A nanobody against ribosomal RNA small subunit methyltransferase E

The target was ribosomal RNA small subunit methyltransferase E from Flavobacteriales. The site lay along a short strand and the loops and helices around it.

Target sequence: MELFYNSNIDKNTKKFILDNEDVKHILRVKRKKIGDIIEFTNGKGFGFECAIEKIEKKKIYFTIRNSVEKKNSNNLHIGICLLKSSTRFEFFLEKATEIGIKEITPIISKNTVKKNINVVRSKNKIISAMKQSLKYSMPKLNNLEFFESFCTNSTEESKFICTCRNIKKIPISKIIKLDGAVKFLIGPEGDFNNEEINHSIKNRFTPVSLGNSRLRAETAAIIVSSAFSTFK

Starting nanobody (VHH): QVQLVESGGGLVQAGGSLRLSCTASGRKESINMFAWFRQAPGKEREFLATVKLDGSGTYYMDSVKGRFTISRDKGKNTVYLQMDSLKPEDTAVYYCTAIFMNGGYVAYWGQGTQVTVSS

The two are predicted to dock like this:
Amino acid sequence: MELFYNSNIDKNTKKFILDNEDVKHILRVKRKKIGDIIEFTNGKGFGFECAIEKIEKKKIYFTIRNSVEKKNSNNLHIGICLLKSSTRFEFFLEKATEIGIKEITPIISKNTVKKNINVVRSKNKIISAMKQSLKYSMPKLNNLEFFESFCTNSTEESKFICTCRNIKKIPISKIIKLDGAVKFLIGPEGDFNNEEINHSIKNRFTPVSLGNSRLRAETAAIIVSSAFSTFK
Amino acid sequence: QVQLVESGGGLVQAGGSLRLSCTASGRKESINMFAWFRQAPGKEREFLATVKLDGSGTYYMDSVKGRFTISRDKGKNTVYLQMDSLKPEDTAVYYCTAIFMNGGYVAYWGQGTQVTVSS
Repeated sequence: MELFYNSNIDKNTKKFILDNEDVKHILRVKRKKIGDIIEFTNGKGFGFECAIEKIEKKKIYFTIRNSVEKKNSNNLHIGICLLKSSTRFEFFLEKATEIGIKEITPIISKNTVKKNINVVRSKNKIISAMKQSLKYSMPKLNNLEFFESFCTNSTEESKFICTCRNIKKIPISKIIKLDGAVKFLIGPEGDFNNEEINHSIKNRFTPVSLGNSRLRAETAAIIVSSAFSTFK
Repeated sequence: QVQLVESGGGLVQAGGSLRLSCTASGRKESINMFAWFRQAPGKEREFLATVKLDGSGTYYMDSVKGRFTISRDKGKNTVYLQMDSLKPEDTAVYYCTAIFMNGGYVAYWGQGTQVTVSS
């Protein structure tokens, strides 16, 4: 089974034209013909059964025959500090998409102001992971944000920060059943410093333990993502 | 090549006001946000305020909230920091930063402008 992506269609769309690189893939690799049904997602919770109506040069004309909404119940927003390795960050993007979290914000902390992310490559990793996992939704990848403004920029009721620091923490098992929006901060290599943790606490973030092991940042983020996804 | 140039620093009496500005020259089209930091002698650099150019908001640290206002001139790639009710502890070098979107996010820093608040 193969899923294609078109961000420009919604539940009210009747017809559309595909003119991107997927045209060659559909016609020459998958050998699809007029009358064949192709499944598309808009990445916003909808899947579409799309019939090939007409084929021209580098274009396919589709009629949408049916649509279905598949709501994502995972309301997790992860703020993750930029990692030294773009490969580690992109691995997290892939897994977060497979797990089905709502939102990802890359964070500039005190030591990460000079680091880059490749936005185009990051979005492509998310789209590819959504297609491969047959999901109709993908997490929203927000613009890079400073740690301090990320902490204060929300009125969400449930806010948490992961740290290995020797401070009072609650286990993640106590919070995984929360219903509303959840915001979760994951620190850089070397963890958040005391000043950053204090700022988060002033903004009603609760320190959380992921267990007794020290974890890489992307591993911690995947564990948090999975914890909020796997219960029913 | 992008340069950020701060201006408007100087000596001011406690209770006074200053307006800092920072202009991005050599511009790239996709500035995502501006921020102001400061560094007092013997202390670590401190984040103060940010403004996002997509209109999604501003943020201020508690130490300056209500006294400082960040704003921008949309037409000139310029950010401002209006500083009112200045205190001697506001004495620092003030730095502008801008985050550009150019195939990815890239942060640039200014060289700083000195603000000195006397009693």

All structures and outcomes came from computed interfaces, and none was measured in an experiment. Residues are numbered sequentially along each chain, not by an antibody scheme. Each candidate was made from, and compared with, the best design up to that point, called the parent sequence.

The first candidate, K52Y in CDR2, was predicted to diminish binding and was dropped. Neither it nor the starting nanobody could be placed reliably on the target, so contacts could not explain the result.

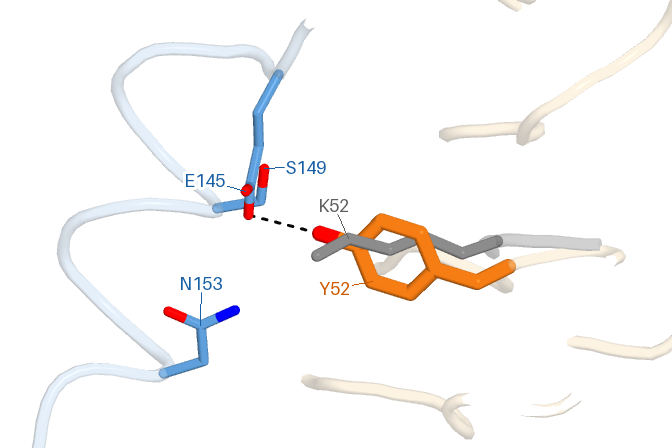
K52Y near target Glu145, Ser149 and Asn153, with the old side chain gray, the new one orange and target residues blue. Here and below, any dashes link polar atoms that lie close in one sampled model; only those that persist from model to model count as bonds in the text.

M101L in CDR3 was expected to help, and it became the parent sequence. The leucine made no consistent contact with the target, which left the source of the benefit unclear.

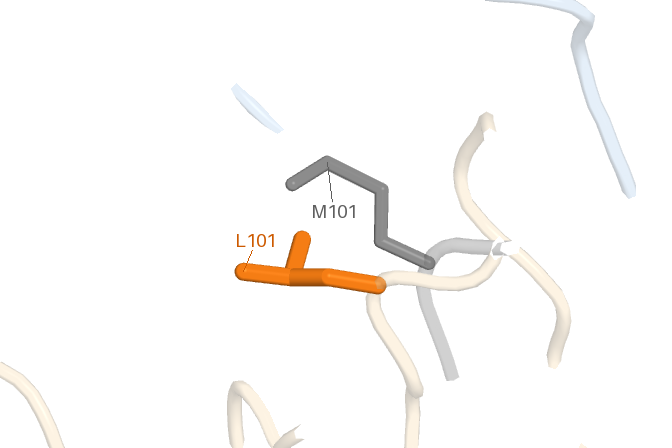
M101L, with no target residue near enough to draw.

Y105T, also in CDR3, was predicted to boost binding greatly and was kept. The tyrosine had rested against target Val119, Asn143 and Leu144 and hydrogen-bonded to Asn143. Threonine preserved the main-chain hydrogen bond with target Ile117, gave up Asn143, and fitted against Ile117, Val119 and Leu144, while binder Ile99 gained contact with target Glu145. A small, beta-branched residue favors an extended backbone, so it probably suited pairing with the target strand better than a bulky ring did.

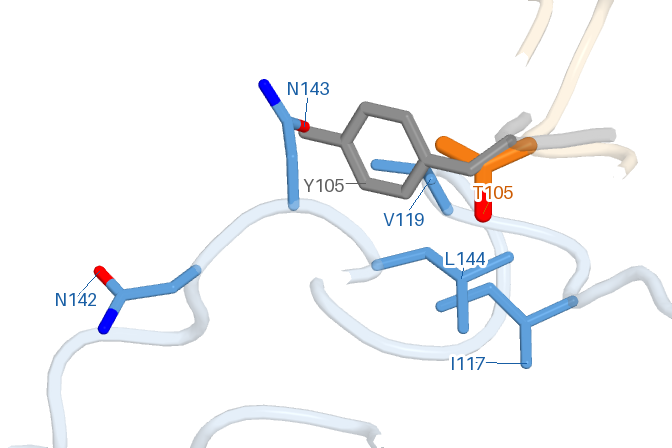
Y105T with target Ile117, Val119, Asn143 and Leu144.

With Y59G in CDR2, predicted affinity was far lower, and the swap was discarded. The tyrosine had leaned on target Thr152 and Asn153, and without it the nanobody had no dependable placement. Glycine removed that packing surface and may also have loosened the backbone.

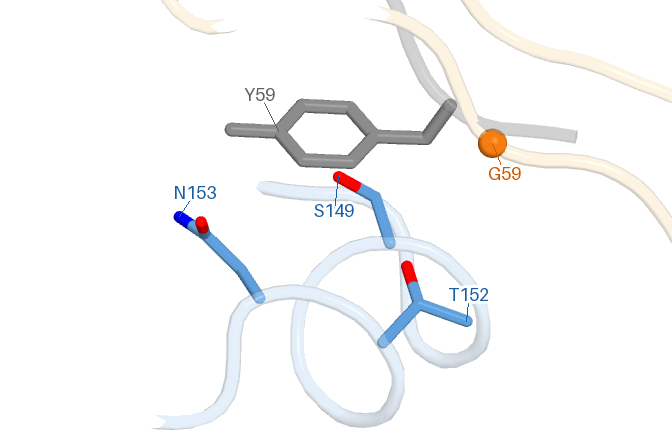
Y59G with target Ser149, Thr152 and Asn153.

M33K/G104I was predicted to be advantageous, and both swaps went forward. In CDR1, Met33 had simply touched target Phe146. Lysine kept that contact and added a salt bridge to target Glu145 and a hydrogen bond to the backbone of Leu144, a good use of its hydrocarbon stem and charged tip. In CDR3, Ile104 lay against target Asn116 and Asn118, where glycine had only grazed the strand. Binder Gly103 gained a main-chain bond with target Val119, though binder Ile99 lost Glu145. Either swap could have supplied the gain.

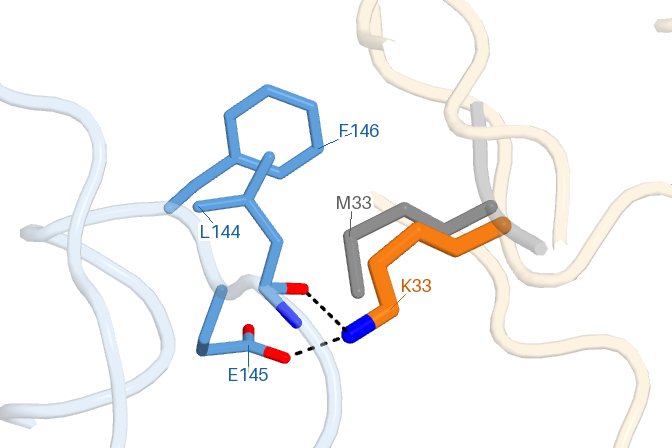
M33K with target Leu144, Glu145 and Phe146.

Predicted affinity was higher with V106R/A107L in CDR3, which became the parent sequence. Leu107 retained alanine's main-chain bond with target Lys115 and reached the hydrophobic side chains of target Ile108 and Phe146. Arg106 only brushed target Lys115 and Asn116, whereas valine had sat against Asn116. Elsewhere, binder Tyr59 picked up target Glu148, and binder Glu44 lost a hydrogen bond to target Asn193. The leucine looked the likelier contributor, but it was not tested alone.

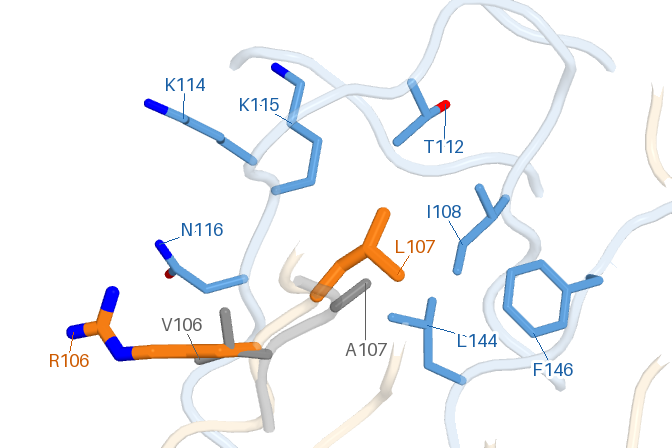
V106R/A107L with target Ile108, Lys115, Asn116 and Phe146.

A35P/Y59F was expected to hurt badly and was not kept. Proline in CDR1 still met target Phe146, as alanine had, and Phe59 held target Ser149 and Thr152 but lost Glu148. Binder Lys33 also came away from target Phe146, and binder Glu44 from target Lys110. Backbone strain from proline, the missing tyrosine hydroxyl, or both could have been responsible.

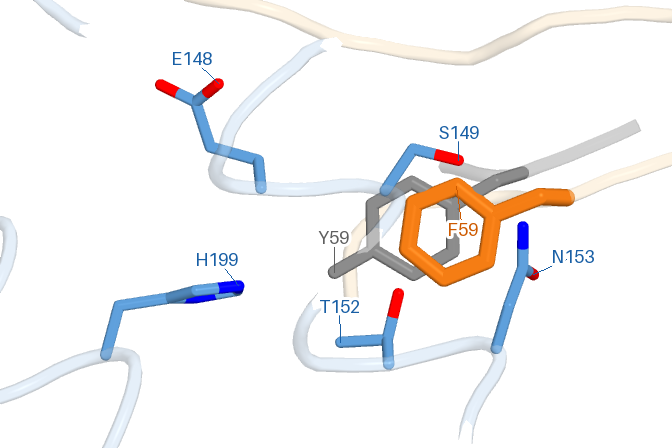
Y59F with target Glu148, Ser149 and Thr152.

N32R/I99W was predicted to be severely damaging, so the parent sequence stood. Asn32 in CDR1 had touched target Asn143, and Ile99 in CDR3 had nestled against target Leu144 and Phe146. After the swaps, no reliable arrangement of the complex emerged. Tryptophan may have been too large for that space, although the arginine could not be cleared of blame.

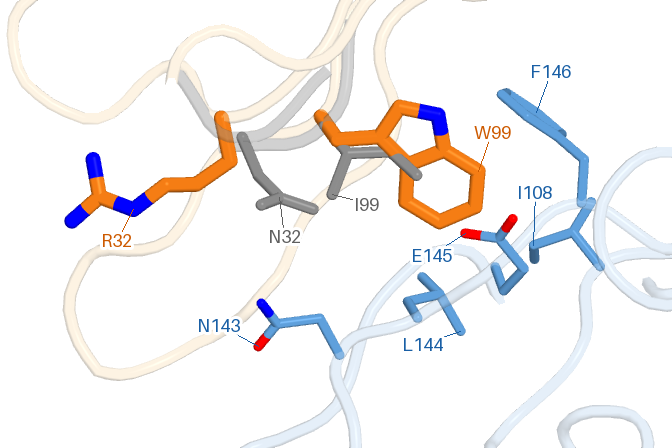
N32R/I99W with target Asn143, Leu144 and Phe146.

The candidate K52R/I99F had lower predicted affinity and was set aside. Arginine maintained the lysine's salt bridge to target Glu145. Phe99 added target Ile108 and Glu145 to isoleucine's contacts, but binder Leu101 lost target Asn143. The ring may have nudged CDR3 out of position; in any case, touching more of the target did not make a better candidate.

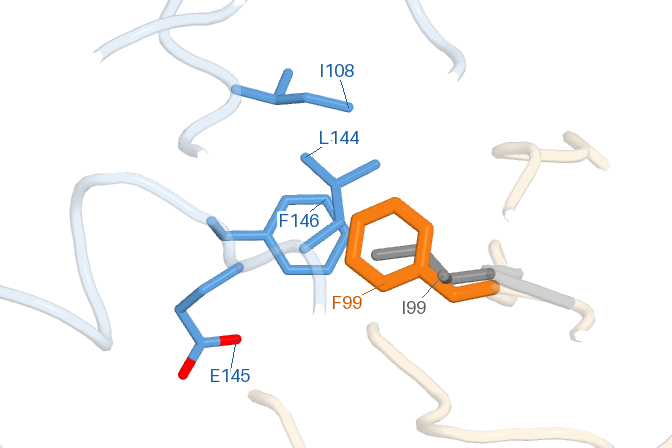
I99F with target Ile108, Leu144, Glu145 and Phe146.

T50S/Y59H in CDR2 was predicted to diminish binding and was rejected. Binder residue 50 only skimmed target Phe146 and Ser149 in either form. His59 stayed on Ser149 and hydrogen-bonded to target Thr152, but lacked tyrosine's contact with Glu148. Binder Lys33 still touched target Glu145, now without the salt bridge. Those losses plausibly outweighed the new hydrogen bond.

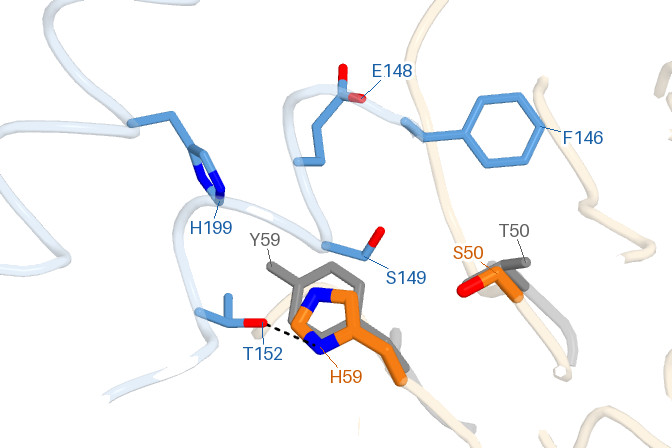
T50S/Y59H with target Phe146, Glu148, Ser149 and Thr152.

K33F was expected to hurt greatly, and the lysine stayed. It had engaged target Leu144, Glu145 and Phe146 together, whereas the phenylalanine candidate could not be positioned with confidence. A phenyl ring offers neither a positive charge nor a conventional hydrogen-bond donor, which suggested that hydrophobic bulk was no substitute here.

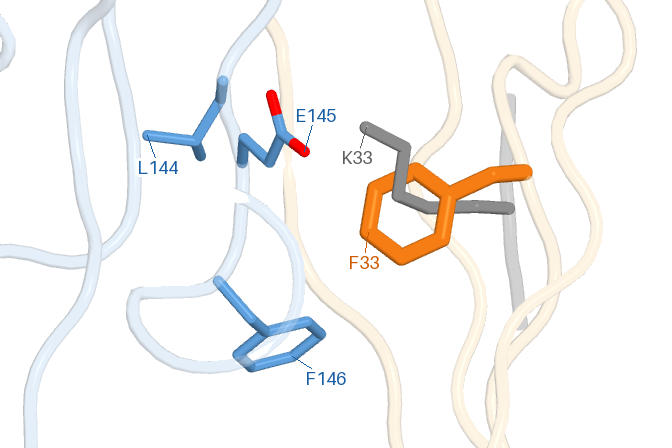
K33F with target Leu144, Glu145 and Phe146.

N32D/N102G was predicted to boost binding and became the parent sequence. Asp32 made only glancing contact with target Asn143 and Leu144, where asparagine had rested on Asn143. In CDR3, Gly102 just reached target Val119, while Asn102 had lacked a stable partner. These faint contacts did not explain the improvement.

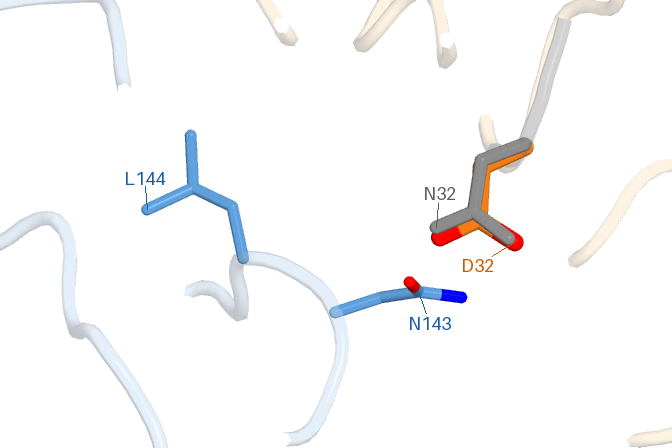
N32D with target Asn143 and Leu144.

For D32N/K33P, predicted affinity was much lower, and neither swap was retained. Neither new residue held on to the target, so the lysine's hydrogen bond, salt bridge and packing all vanished. Binder Ala35 and Ile99 left target Phe146, and binder Glu44 left target Lys110. Instead, binder Phe34 met Phe146 and binder Lys52 paired with target Glu145. Since Asn32 had been present in earlier parent sequences, proline was the likelier cause of this rearrangement.

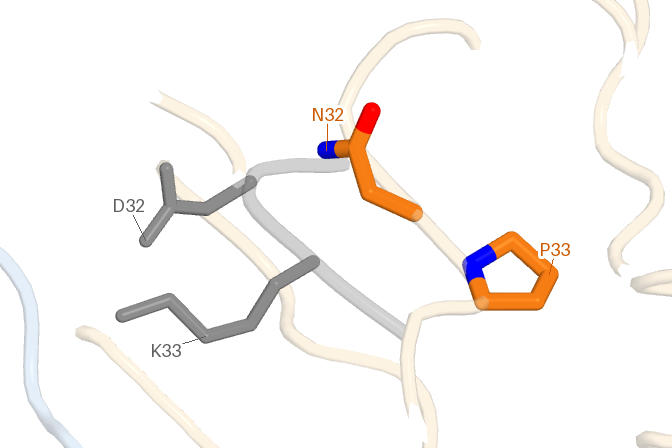
D32N/K33P, with the old binder laid onto the new pose and no target residue near enough to draw.

E29D/I104T was predicted to be tolerated but brought no gain, so the parent sequence remained. Residue 29 in CDR1 had no lasting target contact either way. Threonine covered target Asn116 and Asn118 as isoleucine had, suggesting that either beta-branched residue could serve. Binder Glu44 lost its salt bridge to target Lys110 at no evident cost.

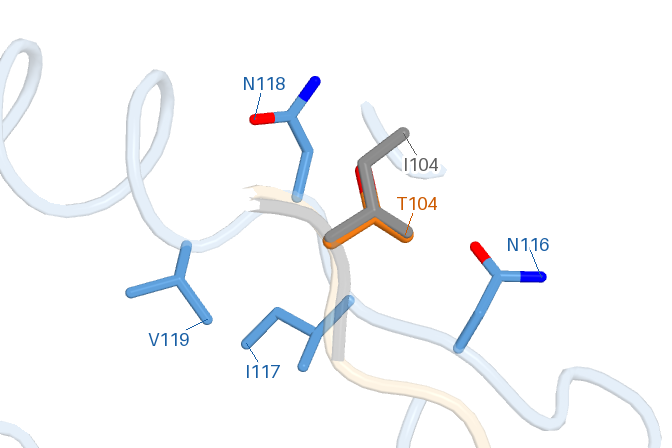
I104T with target Asn116, Ile117, Asn118 and Val119.

R106Y left predicted affinity essentially unchanged and was not adopted. Arginine lay against target Asn116 in this parent sequence, and tyrosine did likewise, so the positive charge seemed dispensable. The salt bridge from binder Glu44 to target Lys110 again disappeared.

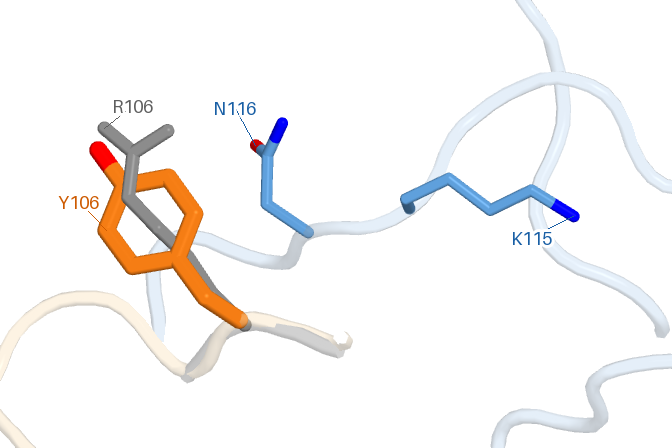
R106Y with target Lys115 and Asn116.

A35L/Y59R was predicted to be highly damaging and was discarded. Leu35 still touched target Phe146, but binder Lys33, Phe47 and Ile99 all lost that ring. Arg59 abandoned target Glu148, Ser149 and Thr152 for packing and a hydrogen bond with Asn153. New hydrogen bonds from binder Asp32 and the Phe100 backbone to target Asn143 did not compensate, nor did contact between binder Phe47 and target Ser149. Leucine may have crowded its neighbors off Phe146, though its effect could not be separated from the loss of tyrosine.

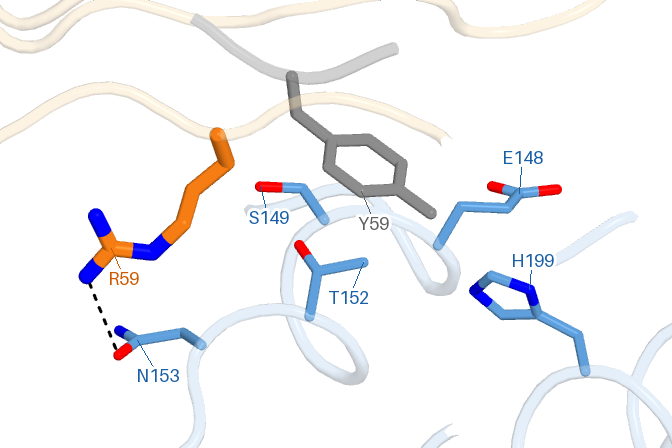
Y59R with target Glu148, Ser149, Thr152 and Asn153.

The best design overall carried N32D/M33K/M101L/N102G/G104I/Y105T/V106R/A107L. It had a confidently modelled interface and far higher predicted affinity than the starting nanobody.

Final sequence: QVQLVESGGGLVQAGGSLRLSCTASGRKESIDKFAWFRQAPGKEREFLATVKLDGSGTYYMDSVKGRFTISRDKGKNTVYLQMDSLKPEDTAVYYCTAIFLGGITRLYWGQGTQVTVSS

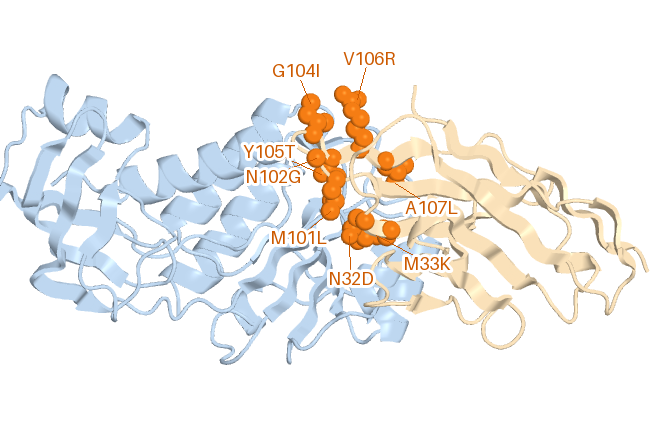
The final complex, with the target pale blue, the binder pale orange and side chains that differ from the start as orange spheres.

The predictions favored a binder whose CDR3 backbone paired with the target at Lys115, Ile117, Val119 and Val120, through binder Leu107, Thr105 and Gly103. Compact threonine at 105 gave the clearest gain from a single swap, while binder positions 104 and 106 were more permissive. They also favored enclosing target Phe146 with binder Ala35, Thr97, Ile99 and Leu107 and the framework rings of Phe37 and Phe47. Beside that cluster, the preferred residues were a lysine at binder position 33, reaching target Glu145 and the Leu144 backbone, and a tyrosine at 59, lying along the target helix at Glu148, Ser149 and Thr152. The changes to avoid were replacing binder Lys33 or Tyr59 and, on the less direct evidence of paired swaps, putting proline or leucine at 35 or an aromatic ring at 99.